The target is a DUF5615 domain-containing protein from Planctomycetota.

Target sequence: MRLLADAHISRGMVAFLESLNHDVLHAGALEPRLSDSAVLKLAAEQERVVLTADKDFGELVFRQLQPNSGVVLIRLTAASEAERLALFVRAWPAIERSAPGHFVVVADRTVRRTALP

Starting minibinder: QPPRFDPGATPEEQRVALRRARWFERIARRAVRRSRHRPRRRRRYRRVLRRILRLFRDRGLTRAALDEAGGLAAAIVIGDGENLAGDSIRLA

Predicted structure:
């Protein structure tokens, strides 16, 4: 799977995805630092699913209808990065099945998907 | 009656406004449909749907009305995981 991880996505999540042989572009490595709208535009141009914890991507997708190839919004509430990573790893099979062409919300016990416009 | 737009809106801006309005209504209608066995949730989503429809009726498909309706639609998708217009997968 081709992904663009927002600058705030942990290195642990990126390392996990790369261990599964996914192609992950990390926005934090880009210069200059991109706005959320520019991140979504770049992901659409490169046919990448955006991975983010910033709910402002929901505004871009559903309020503004900005074109994209899919968004995964992480809403894990565990306090430690280790616990959030464990929950993300557990959810990944469901995320992978759902993400293309969808807005996906990842909560502690559920994965929800909404088809893109 | 045809929809009203912002003064001076171009044909492209009008097409975008229509596409946004249709999508916001679809999100709210689907949330109502998907919550038919959850009476409290269904009442909440019916109020949201009615608010969106009243915004467009009273104010037209103006930028301000679309931004408010869009916020309501986005909140359904983002903030309420059990009653979205989409599908839910429970993790074991």
């Amino acid at each position: 799977m081709r992904l663009l991880a927002d600058a705030h996505i942990s290195r642990g999540m990126v390392a996990f995805l790369e261990s599964l042989n996914h192609d992950v572009l990390h926005a934090g490595a880009l210069e200059p630092r991109l706005s959320d709208s520019a991140v979504l535009k770049l992901a659409a141009e490169q046919e990448r699913v955006v991975l983010t914890a910033d709910k402002d991507f929901g505004e871009l997708v559903f309020r503004q209808l900005q074109p994209n190839s899919g968004v995964v919004l992480i809403r894990l509430t565990a306090a430690s990065e280790a616990e959030r990573l464990a929950l993300f790893v557990r959810a990944w099979p469901a995320i992978e099945r759902s993400a293309p062409g969808h807005f996906v919300v990842v909560a502690d016990r559920t994965v929800r998907r909404t088809a893109l416009p | 009656q045809p929809p009203r737009f912002d003064p001076g809106a171009t044909p492209e801006e009008q097409r975008v406004a229509l596409r946004r309005a249709r999508w916001f209504e679809r999100i709210a209608r689907r949330a109502v449909r998907r919550s038919r066995h959850r009476p409290r949730r269904r009442r909440r989503y019916r109020r949201v749907l009615r608010r969106i429809l009243r915004l467009f009726r009273d104010r037209g498909l103006t930028r301000a009305a679309l931004d408010e309706a869009g916020g309501l639609a986005a909140a359904i998708v983002i903030g309420d995981g059990e009653n979205l217009a989409g599908d839910s997968i429970r993790l074991a």

All structures and binding effects described here are computed predictions, not measurements.

The first mutant, S88V, is predicted to bind about as tightly as the starting design, which serves as the initial template. S88 lies in the binder's strand, where it rests against the target's R112. Valine keeps that contact and also reaches the target's T110. A branched side chain generally suits a strand, but the extra contact brings no evident advantage, and serine stays.

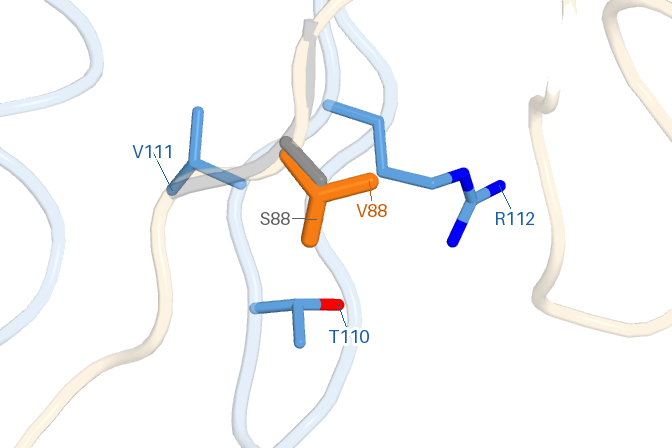
S88V beside the target's T110, V111 and R112, with the old side chain in gray, the new one in orange and target residues in blue. In every panel, a dashed line is a polar contact in that particular model; the text counts only contacts that most of the models share.

The I89V mutant shows no real change in predicted affinity. The binder's I89 pairs its backbone with that of the target's V111, while its side chain touches the target's A94. Valine, shorter by one carbon, keeps the backbone hydrogen bond but no longer reaches A94. Elsewhere, the binder's D67 gains a salt bridge to the target's R63. Either the A94 contact is worth little or the changes offset each other. The template is unchanged.

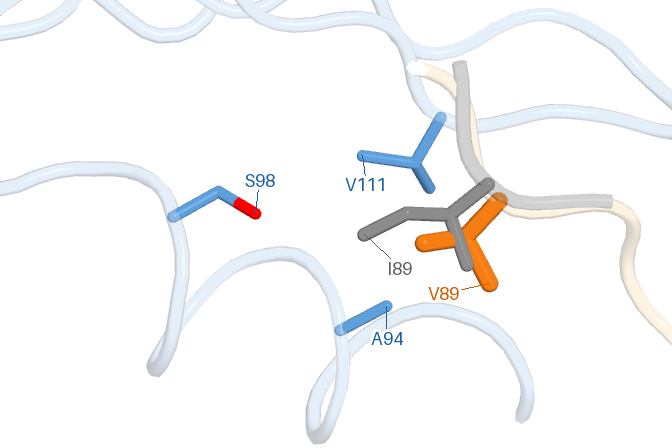
I89V with the target's A94, S98 and V111.

If I89L is introduced instead, binding is expected to stay much the same. Leucine is as large as isoleucine but branches farther from the backbone. It too loses the target's A94 and keeps the hydrogen bond to V111, while the binder's N83 gains a hydrogen bond to the target's T114. All three aliphatic residues preserve the strand pairing, which suggests that the backbone matters more here than the exact shape of the side chain. I89 is retained.

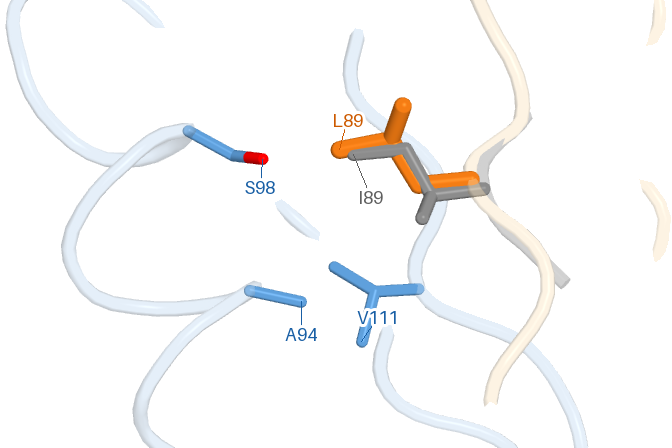
I89L with the target's A94, S98 and V111.

Introduce G70F and the prediction is a steep decline in binding. G70 sits in the binder's third helix and only grazes the target's R63. The phenylalanine mutant cannot be placed reliably on the target, so there are no new contacts to interpret. One plausible reading is that this helix runs too close to the target to admit an aromatic ring. The substitution is dropped.

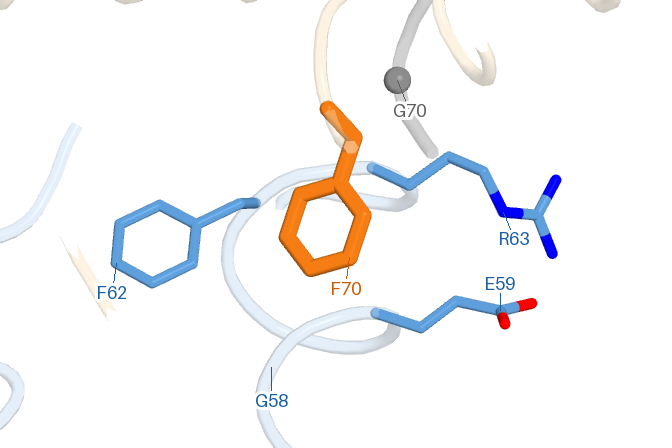
G70F with the target's G58, E59, F62 and R63.

The complex with the V77W mutant is predicted to be far weaker than that with the template. V77, farther along the binder's third helix, nestles against the target's F62, F103 and T114, and its backbone hydrogen-bonds to R112. With tryptophan, the binding geometry is too uncertain to read. A hydrophobic patch does not necessarily have room for a larger hydrophobic residue, and valine probably fills the available space already. V77 stays.

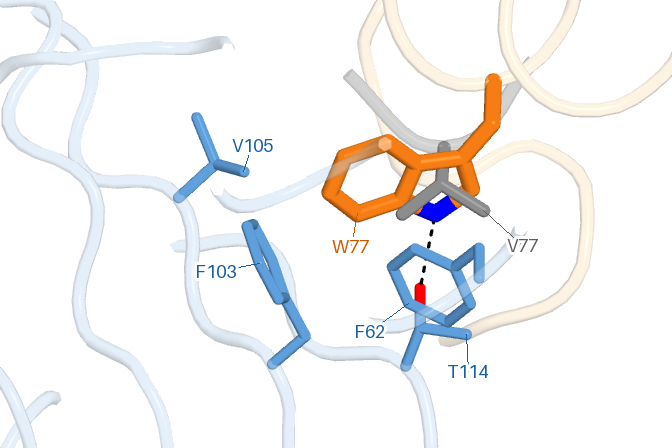
V77W with the target's F62, F103, V105 and T114.

Carrying G70A, the binder forms a much stronger predicted interaction than the template does. Where glycine scarcely met the target's R63, the alanine methyl group lies against both F62 and R63. In the binder's first helix, R19 gains contact with the target's P117 and a hydrogen bond to its backbone, and R20 gains a hydrogen bond to the backbone of F62, although F24 loses touch with R63. The methyl group likely fills a gap too small for phenylalanine. Alanine also favors a helix more than glycine does, which may steady this part of the binder. The G70A mutant becomes the template.

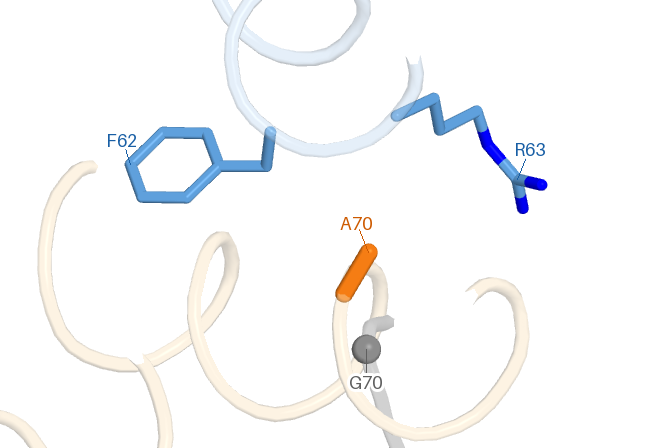
G70A with the target's F62 and R63.

The E82L mutant is predicted to bind far less tightly than this template. E82, in the binder's loop after the third helix, makes only glancing contact with the target's R112. Leucine instead settles against the target's F103 and V105, which looks like a good hydrophobic match. However, the binder's R19 loses its contact and hydrogen bond with the target's P117, and the binder's R20 no longer lies against R63. Reaching the new patch may shift the binder at the expense of its first helix, and losing a negative charge near the target's arginines could also hurt. E82 is kept.

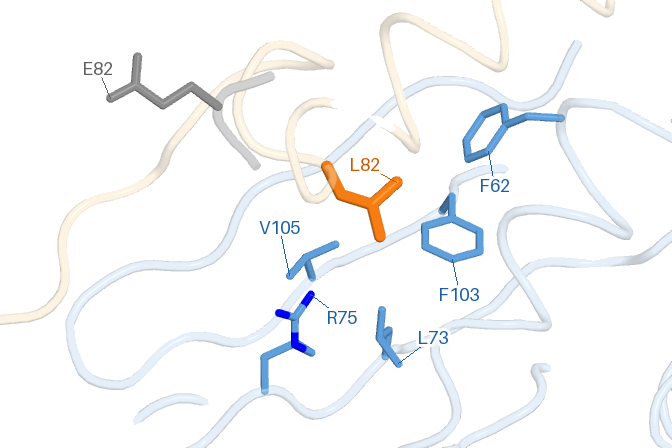
E82L with the target's F62, L73, R75, F103 and V105, the old binder being overlaid on the new pose.

The R20Y mutant brings a clear gain in predicted affinity. In the binder's first helix, R20 hydrogen-bonds to the backbone of the target's F62 and R63 and lies against R63 and L65. Tyrosine keeps L65 and trades the rest for contact with P117 and a hydrogen bond to the backbone of Q66. The binder's V16 also comes to touch L65, while its I27 loses the target's T114. Tyrosine seems well suited to this spot, offering a ring to the nonpolar leucine and proline while still able to hydrogen-bond. Removing a positive charge next to the target's R63 may help too. The template now carries G70A and R20Y.

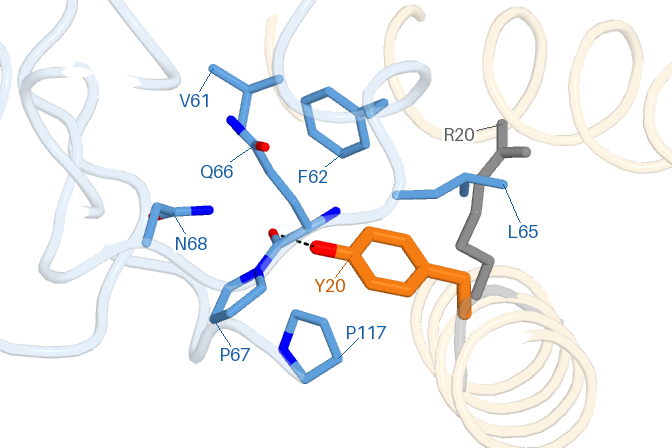
R20Y with the target's V61, F62, L65, Q66, P67, N68 and P117.

If L91I is introduced, no appreciable change in binding is predicted. The binder's L91, just past its strand, rests against the target's A91, R109, T110 and V111 and shares a backbone hydrogen bond with R109. Isoleucine preserves all of this and adds contact with the target's R90. The site appears to accept either shape of aliphatic side chain, and leucine remains in the template.

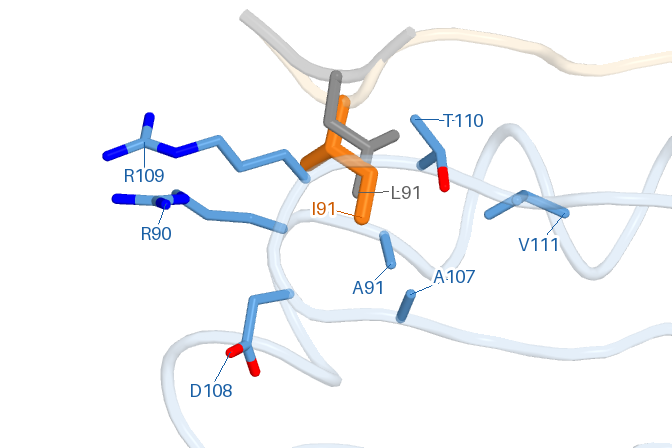
L91I with the target's R90, A91, A107, D108, R109, T110 and V111.

Introduce A70W and predicted binding falls sharply. Tryptophan keeps alanine's contacts with the target's F62 and R63 and extends to E59. Elsewhere, the binder's Y20 meets the target's F62, its L66 meets L65, and its G79 backbone hydrogen-bonds to R112. Yet the binder's F24, A74 and V77 all lose contact with F62. The large ring probably acts as a wedge, breaking up the cluster around that phenylalanine, and the new contacts do not make up for it. This agrees with the result for G70F, and A70 stays.

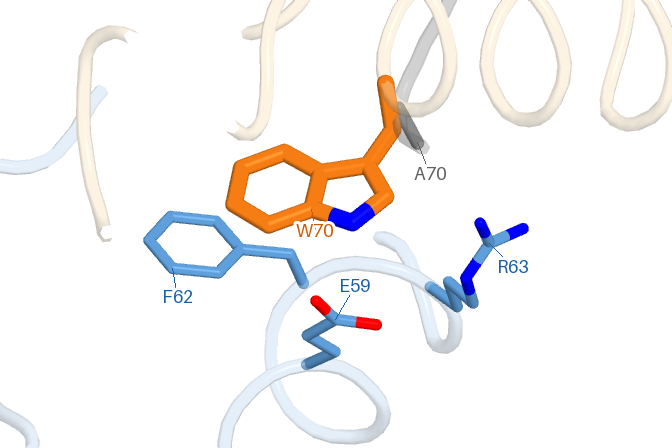
A70W with the target's E59, F62 and R63.

The complex with the G81L mutant is expected to hold about as tightly as that with the template. The binder's loop residue G81 only brushes the target's R112, and leucine finds no consistent partner on the target. The binder's N83 loses its contact with R112 and its hydrogen bond to T114, while its I27 regains T114 and its V77 backbone hydrogen-bonds to R112. The loop seems able to accommodate a side chain here without putting it to use. The substitution is not carried forward.

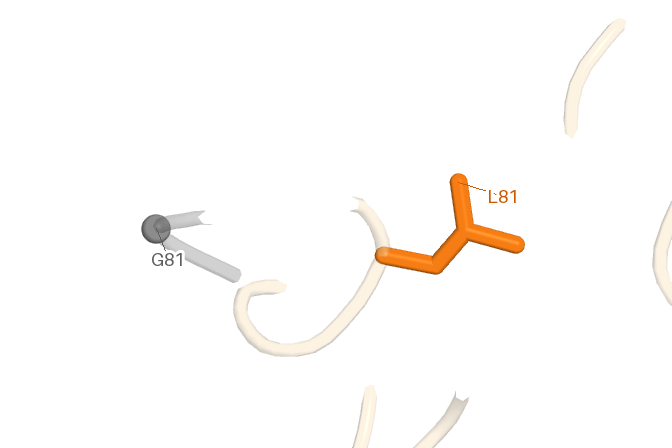
G81L, with the old binder overlaid on the new pose and no target residue near enough to be drawn.

Carrying N83W, the binder roughly matches the template in predicted affinity. N83, in the same binder loop, lies against the target's R112 and hydrogen-bonds to T114. Tryptophan gives up that bond and hardly reaches R112. Meanwhile, the binder's I27, I78 and D87 pick up contacts with the target's T114, F62 and R113, respectively. The asparagine's hydrogen bond appears dispensable, or at least easily compensated. The template keeps N83.

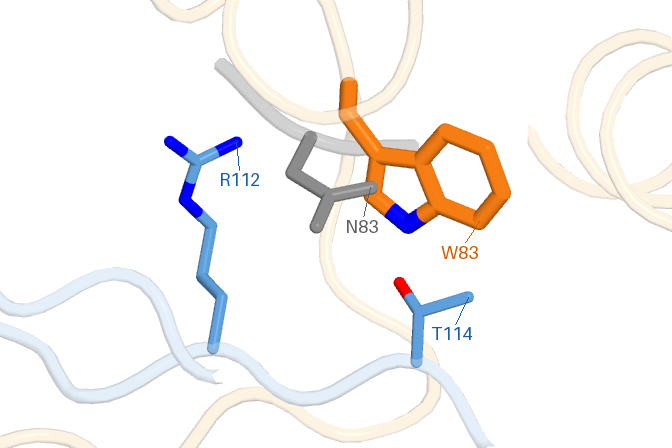
N83W with the target's R112 and T114.

The G81Q mutant is likewise predicted to bind about as tightly as the template. In place of glycine's faint contact, glutamine forms a hydrogen bond to the target's R112, but through its backbone, so the bond needs no particular side chain. With glycine, leucine and glutamine faring alike, position 81 of the binder seems to have little say in recognition. G81 is retained.

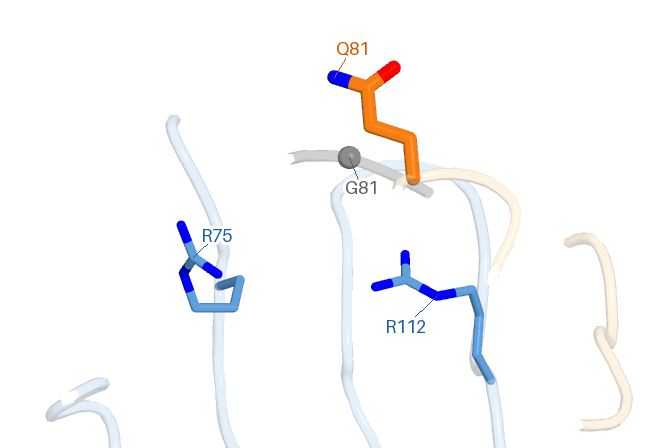
G81Q with the target's R75 and R112.

The A70E mutant suffers a large loss in predicted affinity. Alanine fits against the target's F62 and R63, whereas glutamate keeps the F62 contact and forms a salt bridge with R63. Attractive as that pairing looks, the binder's Y20 loses its hydrogen bond to the target's Q66, and the binder's V77 loses contact with T114. Glutamate may simply be too long for the gap, and shielding its charge from water near the target's E59 could add to the cost. Every residue larger than alanine tried here has fared badly, so the likeliest common cause is size. A70 remains.

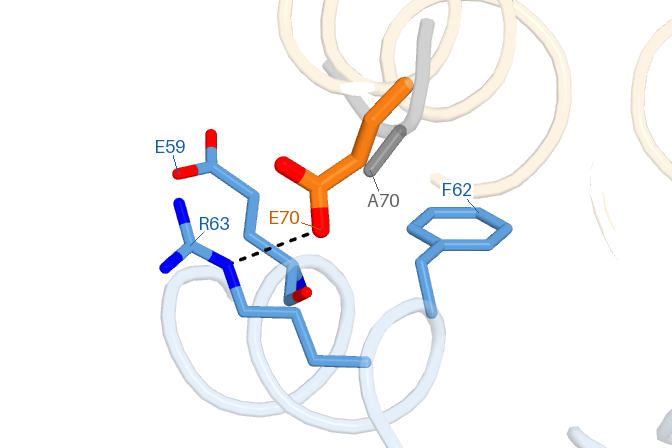
A70E with the target's E59, F62 and R63.

If N83F is introduced, the prediction is essentially unchanged binding. Like tryptophan, phenylalanine cannot reproduce the asparagine's hydrogen bond to the target's T114 and only skims R112. The binder's I27 regains T114, and its V77 backbone hydrogen-bonds to R112. Aromatic rings can stack on arginine, but neither ring tried here makes a close contact of that kind. The template stays as it is.

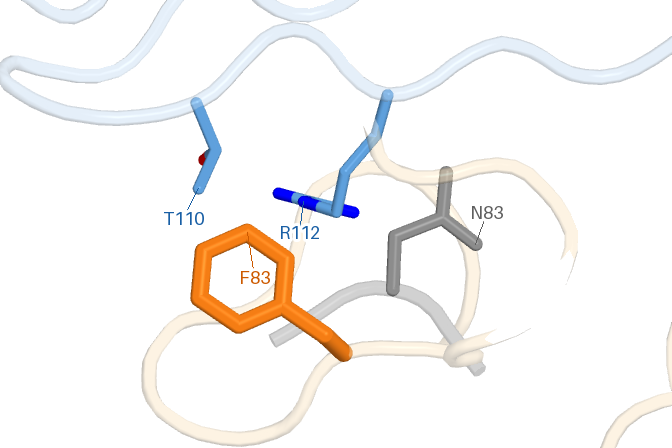
N83F with the target's T110 and R112.

Introduce R19H and there is little shift in predicted binding. R19, in the binder's first helix, touches the target's terminal P117 and hydrogen-bonds to its backbone. Histidine keeps the contact but loses the bond, while the binder's Y20 gains contact with the target's Q66 and its V77 backbone hydrogen-bonds to R112. The arginine's bond therefore seems replaceable, which cautions against blaming its loss alone for the E82L result. R19 is kept.

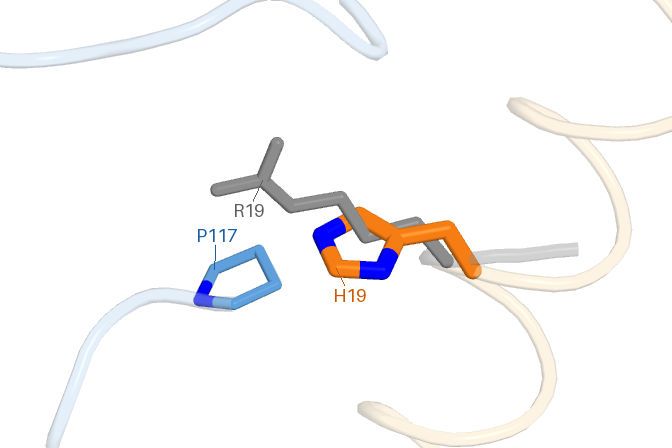
R19H with the target's P117.

The complex with the A73V mutant is modelled as about equal in strength to that with the template. The binder's A73, one helical turn from A70, lies at the edge of contact with the target's F62, and valine closes the distance. The binder's I27 gains the target's T114, while its N83 loses the hydrogen bond to that residue. There appears to be room for a slightly larger side chain, but no net benefit from it, and A73 stays.

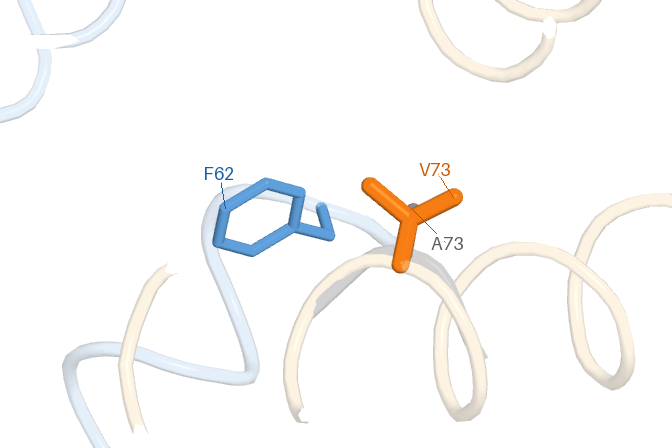
A73V with the target's F62.

The best design overall carries G70A and R20Y. It is predicted to bind far more tightly than the starting design, and its interface is modelled with confidence.

Final sequence: QPPRFDPGATPEEQRVALRYARWFERIARRAVRRSRHRPRRRRRYRRVLRRILRLFRDRGLTRAALDEAAGLAAAIVIGDGENLAGDSIRLA

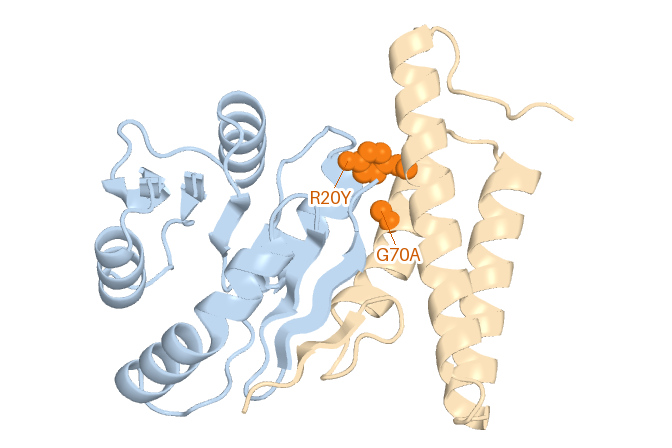
The final complex, with the target in pale blue, the binder in pale orange and the side chains that differ from the start as orange spheres.

The predictions favor a binder that closely surrounds the target's F62, here with W23 and F24 from the first helix and A70, A74 and V77 from the third. Binder position 70 does best with alanine, ahead of glycine and well ahead of large aromatics or glutamate. Position 77 favors compact valine over tryptophan, and the neighboring I78, which was not varied, extends the contact surface to the target's K55, G58, E59, L73 and F103. At binder position 20, tyrosine is preferred to arginine, covering the target's L65 and P117 while hydrogen-bonding to the backbone of Q66.

The other side of the modelled interface is a backbone pairing of the binder's D87, I89 and L91 with the target's R113, V111 and R109, supported by a salt bridge from D87 to R113. The aliphatic side chains tried at binder positions 89 and 91 serve about equally well, and positions 19, 73, 81, 83 and 88 tolerate the substitutions tried without gaining from them. The predictions argue against bulk at positions 70 and 77, against exchanging E82 for leucine, and against accepting a new hydrophobic contact or salt bridge without checking what it displaces elsewhere.